Researcher: The binder covers a largely helical surface of the Marispirochaeta crossover junction endodeoxyribonuclease RuvC, along with neighbouring loops and a short piece of strand.

The target sequence is MRVLGIDPGLANTGWGIIDARGSRLRHVSHGSITTSARELNGRRLLTIRRELIDIIRKYKPEIVGIESIYFAKNQTSAIPVAQAMGVVLVTCEELDLRVEAFSPPMIKQAVAGVGRADKEQMQELLRLILGLKDPPRPDHAADALAAAVCRYNYLSPEQTAEGKED

The starting minibinder, 81 residues long, is QLEEAERRADRQSRIFLRTLEQAAAAARRRGKRERKKALKLWEKRFKEQAELFKKLGLTDNPAVRRMKRRAKRIMKNLADE

Here is the predicted structure of the unmutated complex.
Amino acid sequence: MRVLGIDPGLANTGWGIIDARGSRLRHVSHGSITTSARELNGRRLLTIRRELIDIIRKYKPEIVGIESIYFAKNQTSAIPVAQAMGVVLVTCEELDLRVEAFSPPMIKQAVAGVGRADKEQMQELLRLILGLKDPPRPDHAADALAAAVCRYNYLSPEQTAEGKED
Amino acid sequence: QLEEAERRADRQSRIFLRTLEQAAAAARRRGKRERKKALKLWEKRFKEQAELFKKLGLTDNPAVRRMKRRAKRIMKNLADE
Repeated sequence: MRVLGIDPGLANTGWGIIDARGSRLRHVSHGSITTSARELNGRRLLTIRRELIDIIRKYKPEIVGIESIYFAKNQTSAIPVAQAMGVVLVTCEELDLRVEAFSPPMIKQAVAGVGRADKEQMQELLRLILGLKDPPRPDHAADALAAAVCRYNYLSPEQTAEGKED
Repeated sequence: QLEEAERRADRQSRIFLRTLEQAAAAARRRGKRERKKALKLWEKRFKEQAELFKKLGLTDNPAVRRMKRRAKRIMKNLADE
């Protein structure tokens, strides 16, 4: 099963692709879509959509996991992230990809086994379970790979090798 | 009517086991040093998860009990390799 993970952001949208079967995970690719602060937000959002379409067509993921925004206070930071998330959701819907959103604690549970893990712990665990020599970079791409792992681990037993392929 | 805490415990138990199984599979492919590192980390994670279920009064929940048995078996097999 091929899974796409997304860490949305106006300046940087992280993406990561994994292949998963049973308990075996394999890194496929990762990166970041970068946009310029010198451009208007509509142009930046269009760039995110166009590059995301190219990524989906190249790698042909089957399902998508996205990190949900979770801001209690700073509305300025939350709005650009929500705009990027909206573009990602629409783009995936246009391409008939099911997207599920996950909170940061859910993603940490699915990578680290507990809902509390610092950045370094997450990066080391991702490196190990994805078979990488070094922790993935940039940070947004690492966060996107974590969302992909989370998407797979939150599948029902009927959708995984535990219920369906065995 | 099912308790929401019990539904969450069932899901968290499945996620913990999947994550541990993934880490164990990766550690086996990398060799003895990585197995020791995985064991040290996951014994700590297991204690943290078990303590959380104890605080919630879910120690006797069937999914939690199964998770504890399977996690201990996975970690023991890594140690014995």

Modeller: Every structure and binding effect here is computed, not measured.

Researcher: Does the first trial, R29Y+W42K+Q49I, hurt or help binding?

Modeller: It is predicted to hurt badly. In the binder's second helix, W42 lies against the target's A112 and G113, and Q49 hydrogen-bonds to target Q109. The replacements lose these contacts, while Y29 only grazes target R24. Lysine probably cannot replace a broad ring against this loop, though no mutation is tested alone.

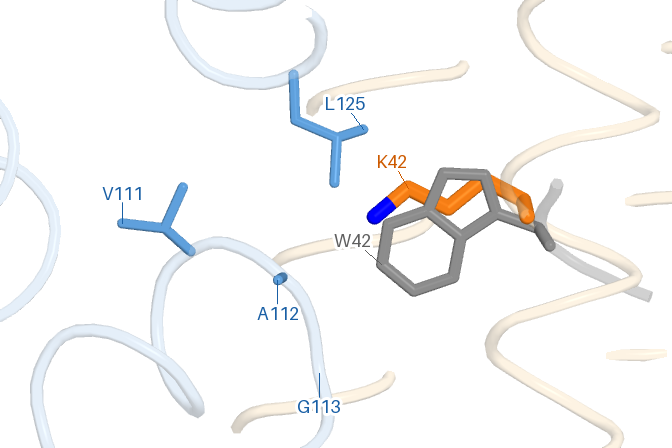
W42K beside target V111, A112, G113 and L125, with old side chains gray, new ones orange and target residues blue. Only one of the repeated predictions is pictured each time, with dashes for its possible hydrogen bonds; the text follows the consensus of the predictions, so the two can differ.

Researcher: Might R14K+R18F+T19I be expected to bind more poorly?

Modeller: Yes, much poorer binding is expected. All three sit in the first helix. R18 hydrogen-bonds to target T160 and the backbone of N153 and L155, and pairs with E162; phenylalanine offers only packing. I19 loses threonine's bond to the target's A110 backbone, and K14 leaves target P157. The lost polar bonds may explain it.

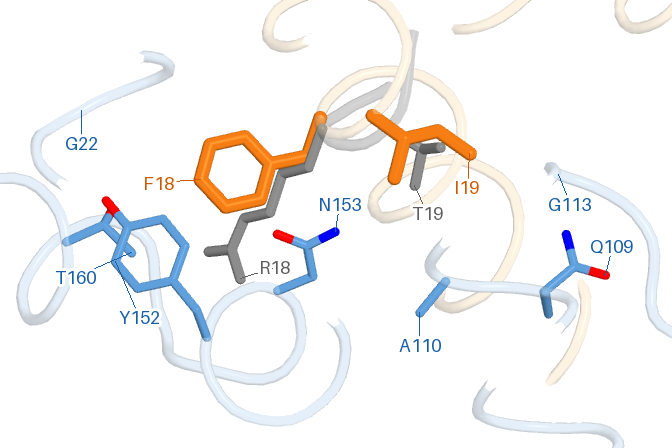
R18F and T19I near target A110, Y152, N153 and T160.

Researcher: Is Q22M+R29W+R30H a gain or a loss?

Modeller: Seemingly a wash in the predictions. M22 still touches target S23, L25 and N153, and binder T19 takes over the hydrogen bond to N153. W29 removes a positive charge near target R24 but hardly touches it. In the binder's loop, H30 bonds to the target's L128 backbone instead of R127 and L132. The running best stays.

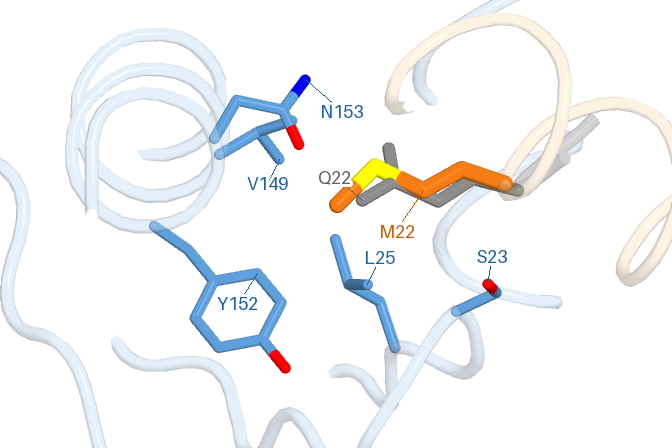
Q22M near target S23, L25 and N153.

Researcher: I need a binder at least as good as the running best. Does A23F clear that bar?

Modeller: It is predicted to match it, and is not carried forward. The ring extends from the first helix to target L125, L128 and I129, where alanine only brushes I129. This hydrophobic patch appears to accept it without rewarding it.

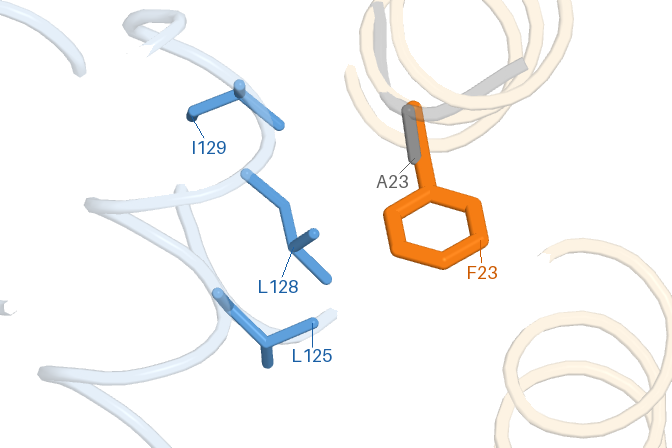
A23F against target L125, L128 and I129.

Researcher: Characterise the effect of A26L on binding.

Modeller: Strongly unfavourable, by prediction. Near the first helix's end, A26 rests against target I129. Leucine also reaches L128 and G131, but binder R30 loses its bond to the target's L132 backbone. I infer that the extra bulk crowds a close fit.

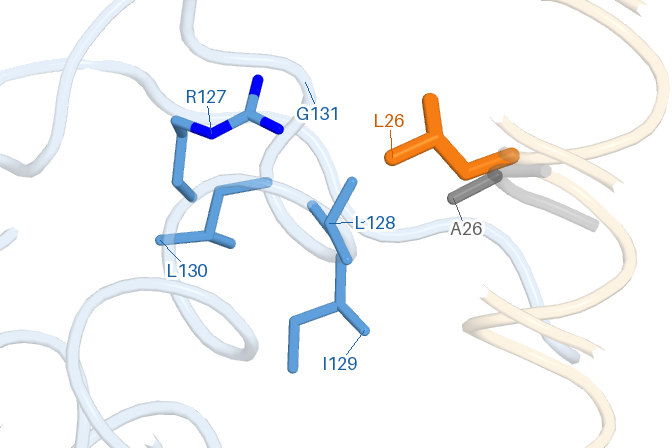
A26L near target L128, I129 and G131.

Researcher: How does T19M+E21Q+R30Q compare with the running best in affinity?

Modeller: Predicted affinity matches closely, so nothing is kept. M19 retains contact with target A110 and V111 without threonine's hydrogen bond, Q21 removes a negative charge near target E162, and Q30 disengages. Either those hydrogen bonds are dispensable or the changes offset each other.

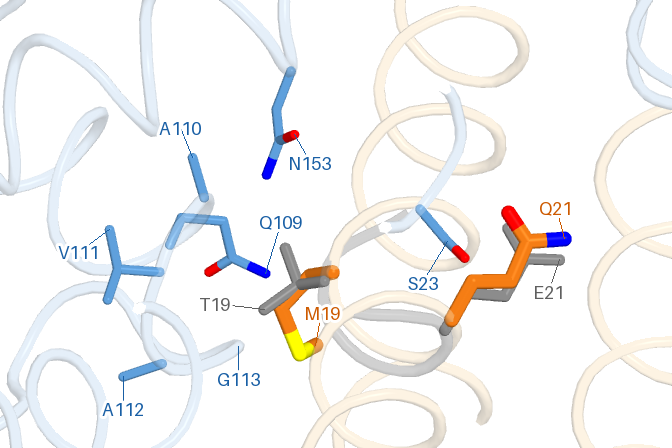
T19M and E21Q near target S23, A110 and V111.

Researcher: Does R18Y+Q22K+K37Q hurt or help?

Modeller: It is predicted to hurt greatly, and the binder cannot be placed reliably. The mutations remove R18's polar network, Q22's bond to target N153 and K37's salt bridge to target E124. What the new side chains do is uncertain.

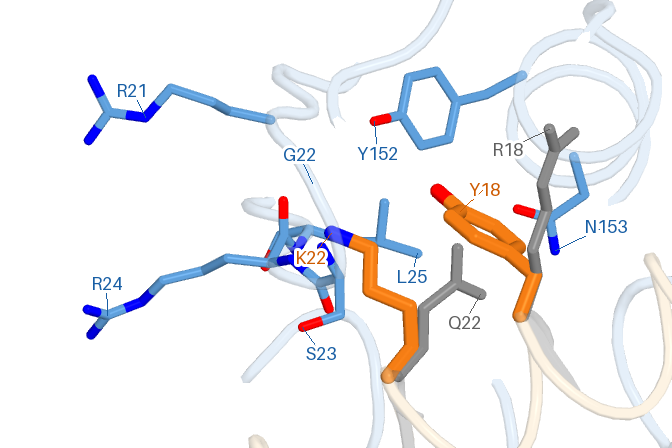
R18Y and Q22K, with the variant laid onto the earlier design's pose, near target S23, L25, Y152 and N153.

Researcher: Might F16L+R18Q+R30A bind more poorly?

Modeller: Yes, poorer binding is expected. L16 still meets target G113, but the shorter Q18 keeps only a touch on target N153, and A30 loses contact. Every trial replacing R18 has fared worse, though always alongside other mutations.

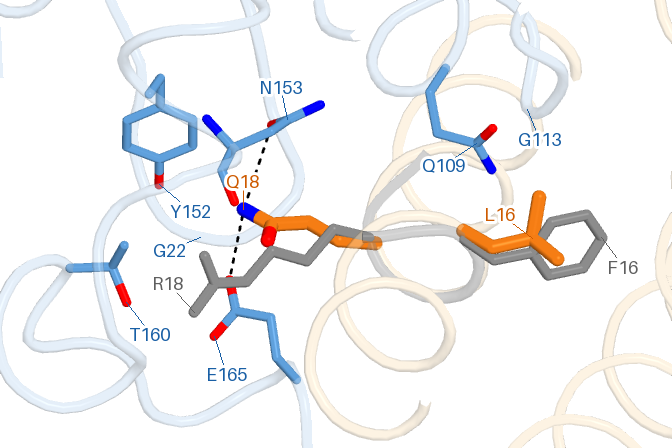
R18Q and F16L near target G113, N153 and T160.

Researcher: Is F16L alone a gain or a loss?

Modeller: Seemingly a loss in modelled binding, so it could account for some of the previous decline. Both side chains reach target G113 from the first helix, so the contacts do not explain it. A flat ring may cover glycine's exposed backbone better.

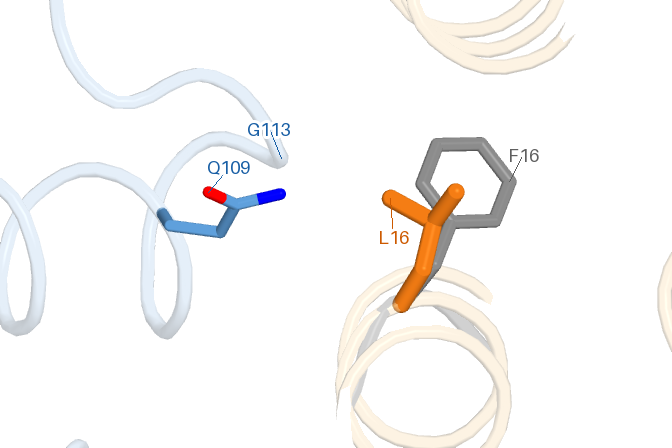
F16L near target Q109 and G113.

Researcher: Does Q49K at least equal the running best?

Modeller: Yes, it is predicted to surpass it and becomes the running best. K49 gives up the hydrogen bond to target Q109 and only skims G113. However, binder Q12 now bonds to Q109, and binder R45 gains contact with G113, so the benefit may be indirect.

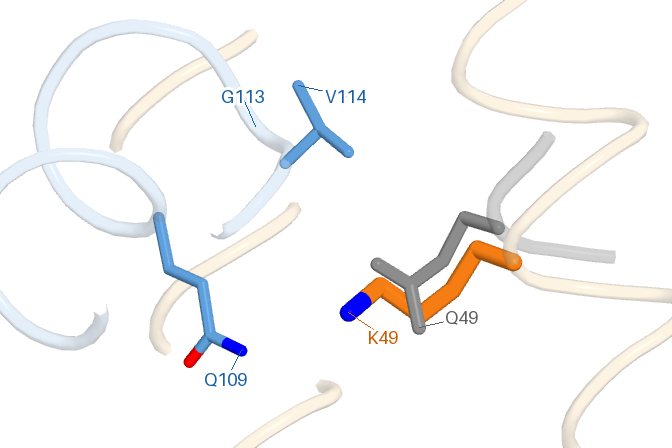
Q49K near target Q109, G113 and V114.

Researcher: Characterise the effect of E21T on that new design.

Modeller: Neutral: predicted binding is unaltered, and E21 stays. Threonine sits more snugly against target S23 than glutamate does, but this first-helix position seems peripheral.

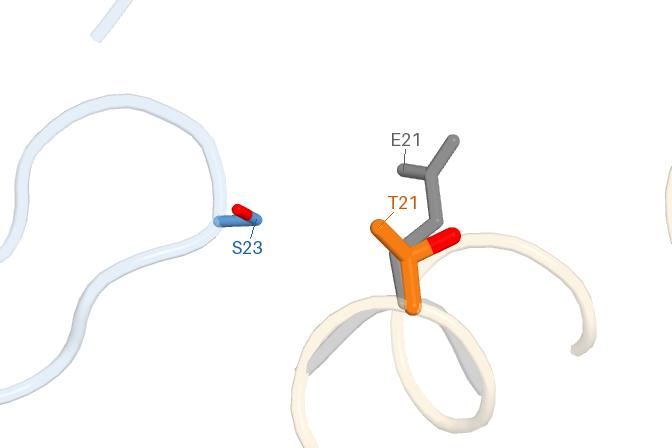
E21T beside target S23.

Researcher: With K49 in place, how does A26L compare with the running best?

Modeller: Its predicted affinity falls far short. Alanine here touches target L128; leucine adds I129 and G131, and binder R30 again loses its bond to target L132. Since other R30 replacements are tolerated, crowding seems a likelier cause than that bond alone.

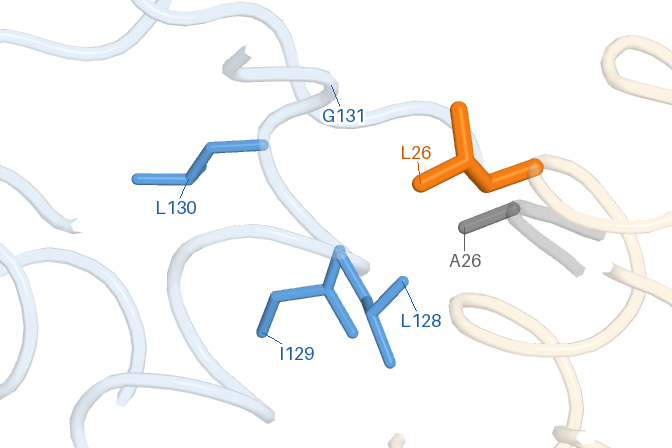
A26L in the K49 design, near target L128, I129 and G131.

Researcher: Does Q12E+I15V+R45N hurt or help?

Modeller: It is predicted to help, and all three join the running best. In the second helix, N45 keeps arginine's bond to the target's A112 backbone and adds one to Q121; its short amide can both donate and accept hydrogen bonds. V15 holds target A110 and Y154 and adds N153, while E12 touches target Q109 without glutamine's bond. Binder T19 also gains a bond to the target's V111 backbone. The credit cannot be divided among the mutations.

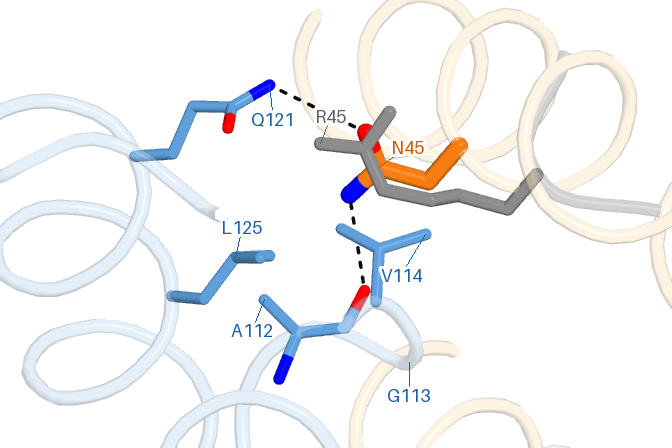
R45N near target A112, V114 and Q121.

Researcher: Might A23Q+A25D+M67R bind more poorly?

Modeller: Yes, far poorer binding is expected. Q23 puts a polar amide against target L125 and I129 and bonds to the V111 backbone, which binder T19 releases. Binder W42 also loses target A112. D25 only brushes target S23 and R24, and position 67, in the third helix, stays off the interface. Q23 may disturb its neighbours, but charge replacing methionine could also unsettle the fold.

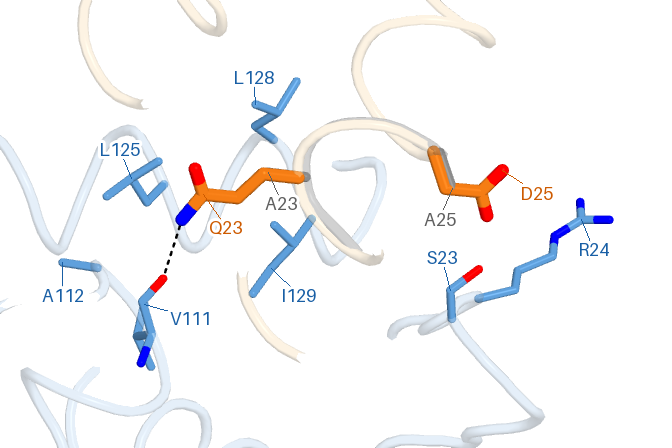
A23Q and A25D near target S23, R24, V111, L125 and I129.

Researcher: Is K47R a gain or a loss?

Modeller: Seemingly neither; predicted binding is similar, and K47 stays. This second-helix position keeps its charge, and neither side chain holds any lasting contact with the target.

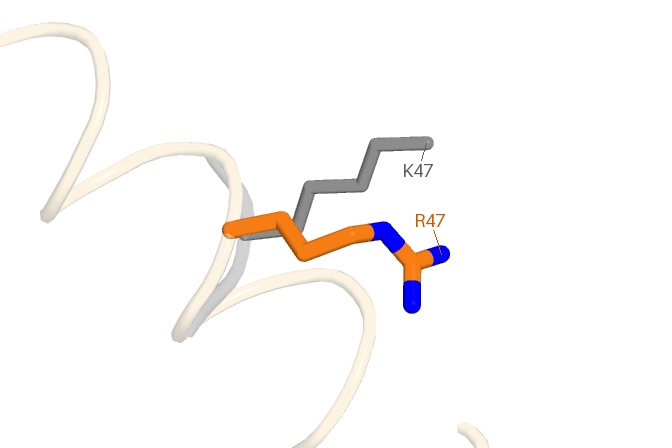
K47R, with no target residue close enough to be drawn.

Researcher: Which design is best overall?

Modeller: The one carrying Q12E+I15V+R45N+Q49K, predicted to bind far better than the start, with a confidently modelled interface. In it, K49 does hydrogen-bond to target Q109.

Its sequence is QLEEAERRADRESRVFLRTLEQAAAAARRRGKRERKKALKLWEKNFKEKAELFKKLGLTDNPAVRRMKRRAKRIMKNLADE

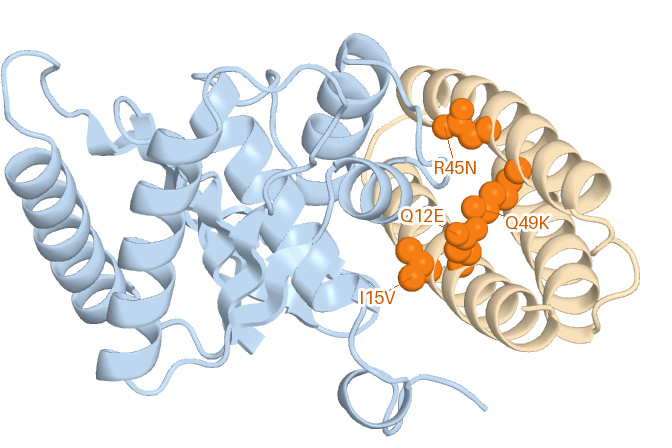
The final complex, with the target pale blue, the binder pale orange and side chains differing from the start as orange spheres.

Researcher: What does this target want from a binder?

Modeller: The predictions favour covering the target's A110 to V114 stretch with aromatic F16 and W42, and bonding to its backbone through T19 and N45. They favour a compact hydrophobic residue at binder position 15 against target Y154, arginine at 18 to reach the backbone of target N153 and L155, and lysine at 49. Binder K37 and E34 complement target E124 and R127. The single mutations give the firmest guidance: keep F16, K49 and a small A26. The other preferences rest on grouped mutations or contacts alone.

Binder positions 21 and 47 tolerate the changes tried, as do 19, 22, 29 and 30 in some combinations, and 23 accepts a hydrophobic ring. The predictions argue against leucine at 16 or 26 and, less certainly, against replacing R18 or W42 or putting a polar side chain at 23.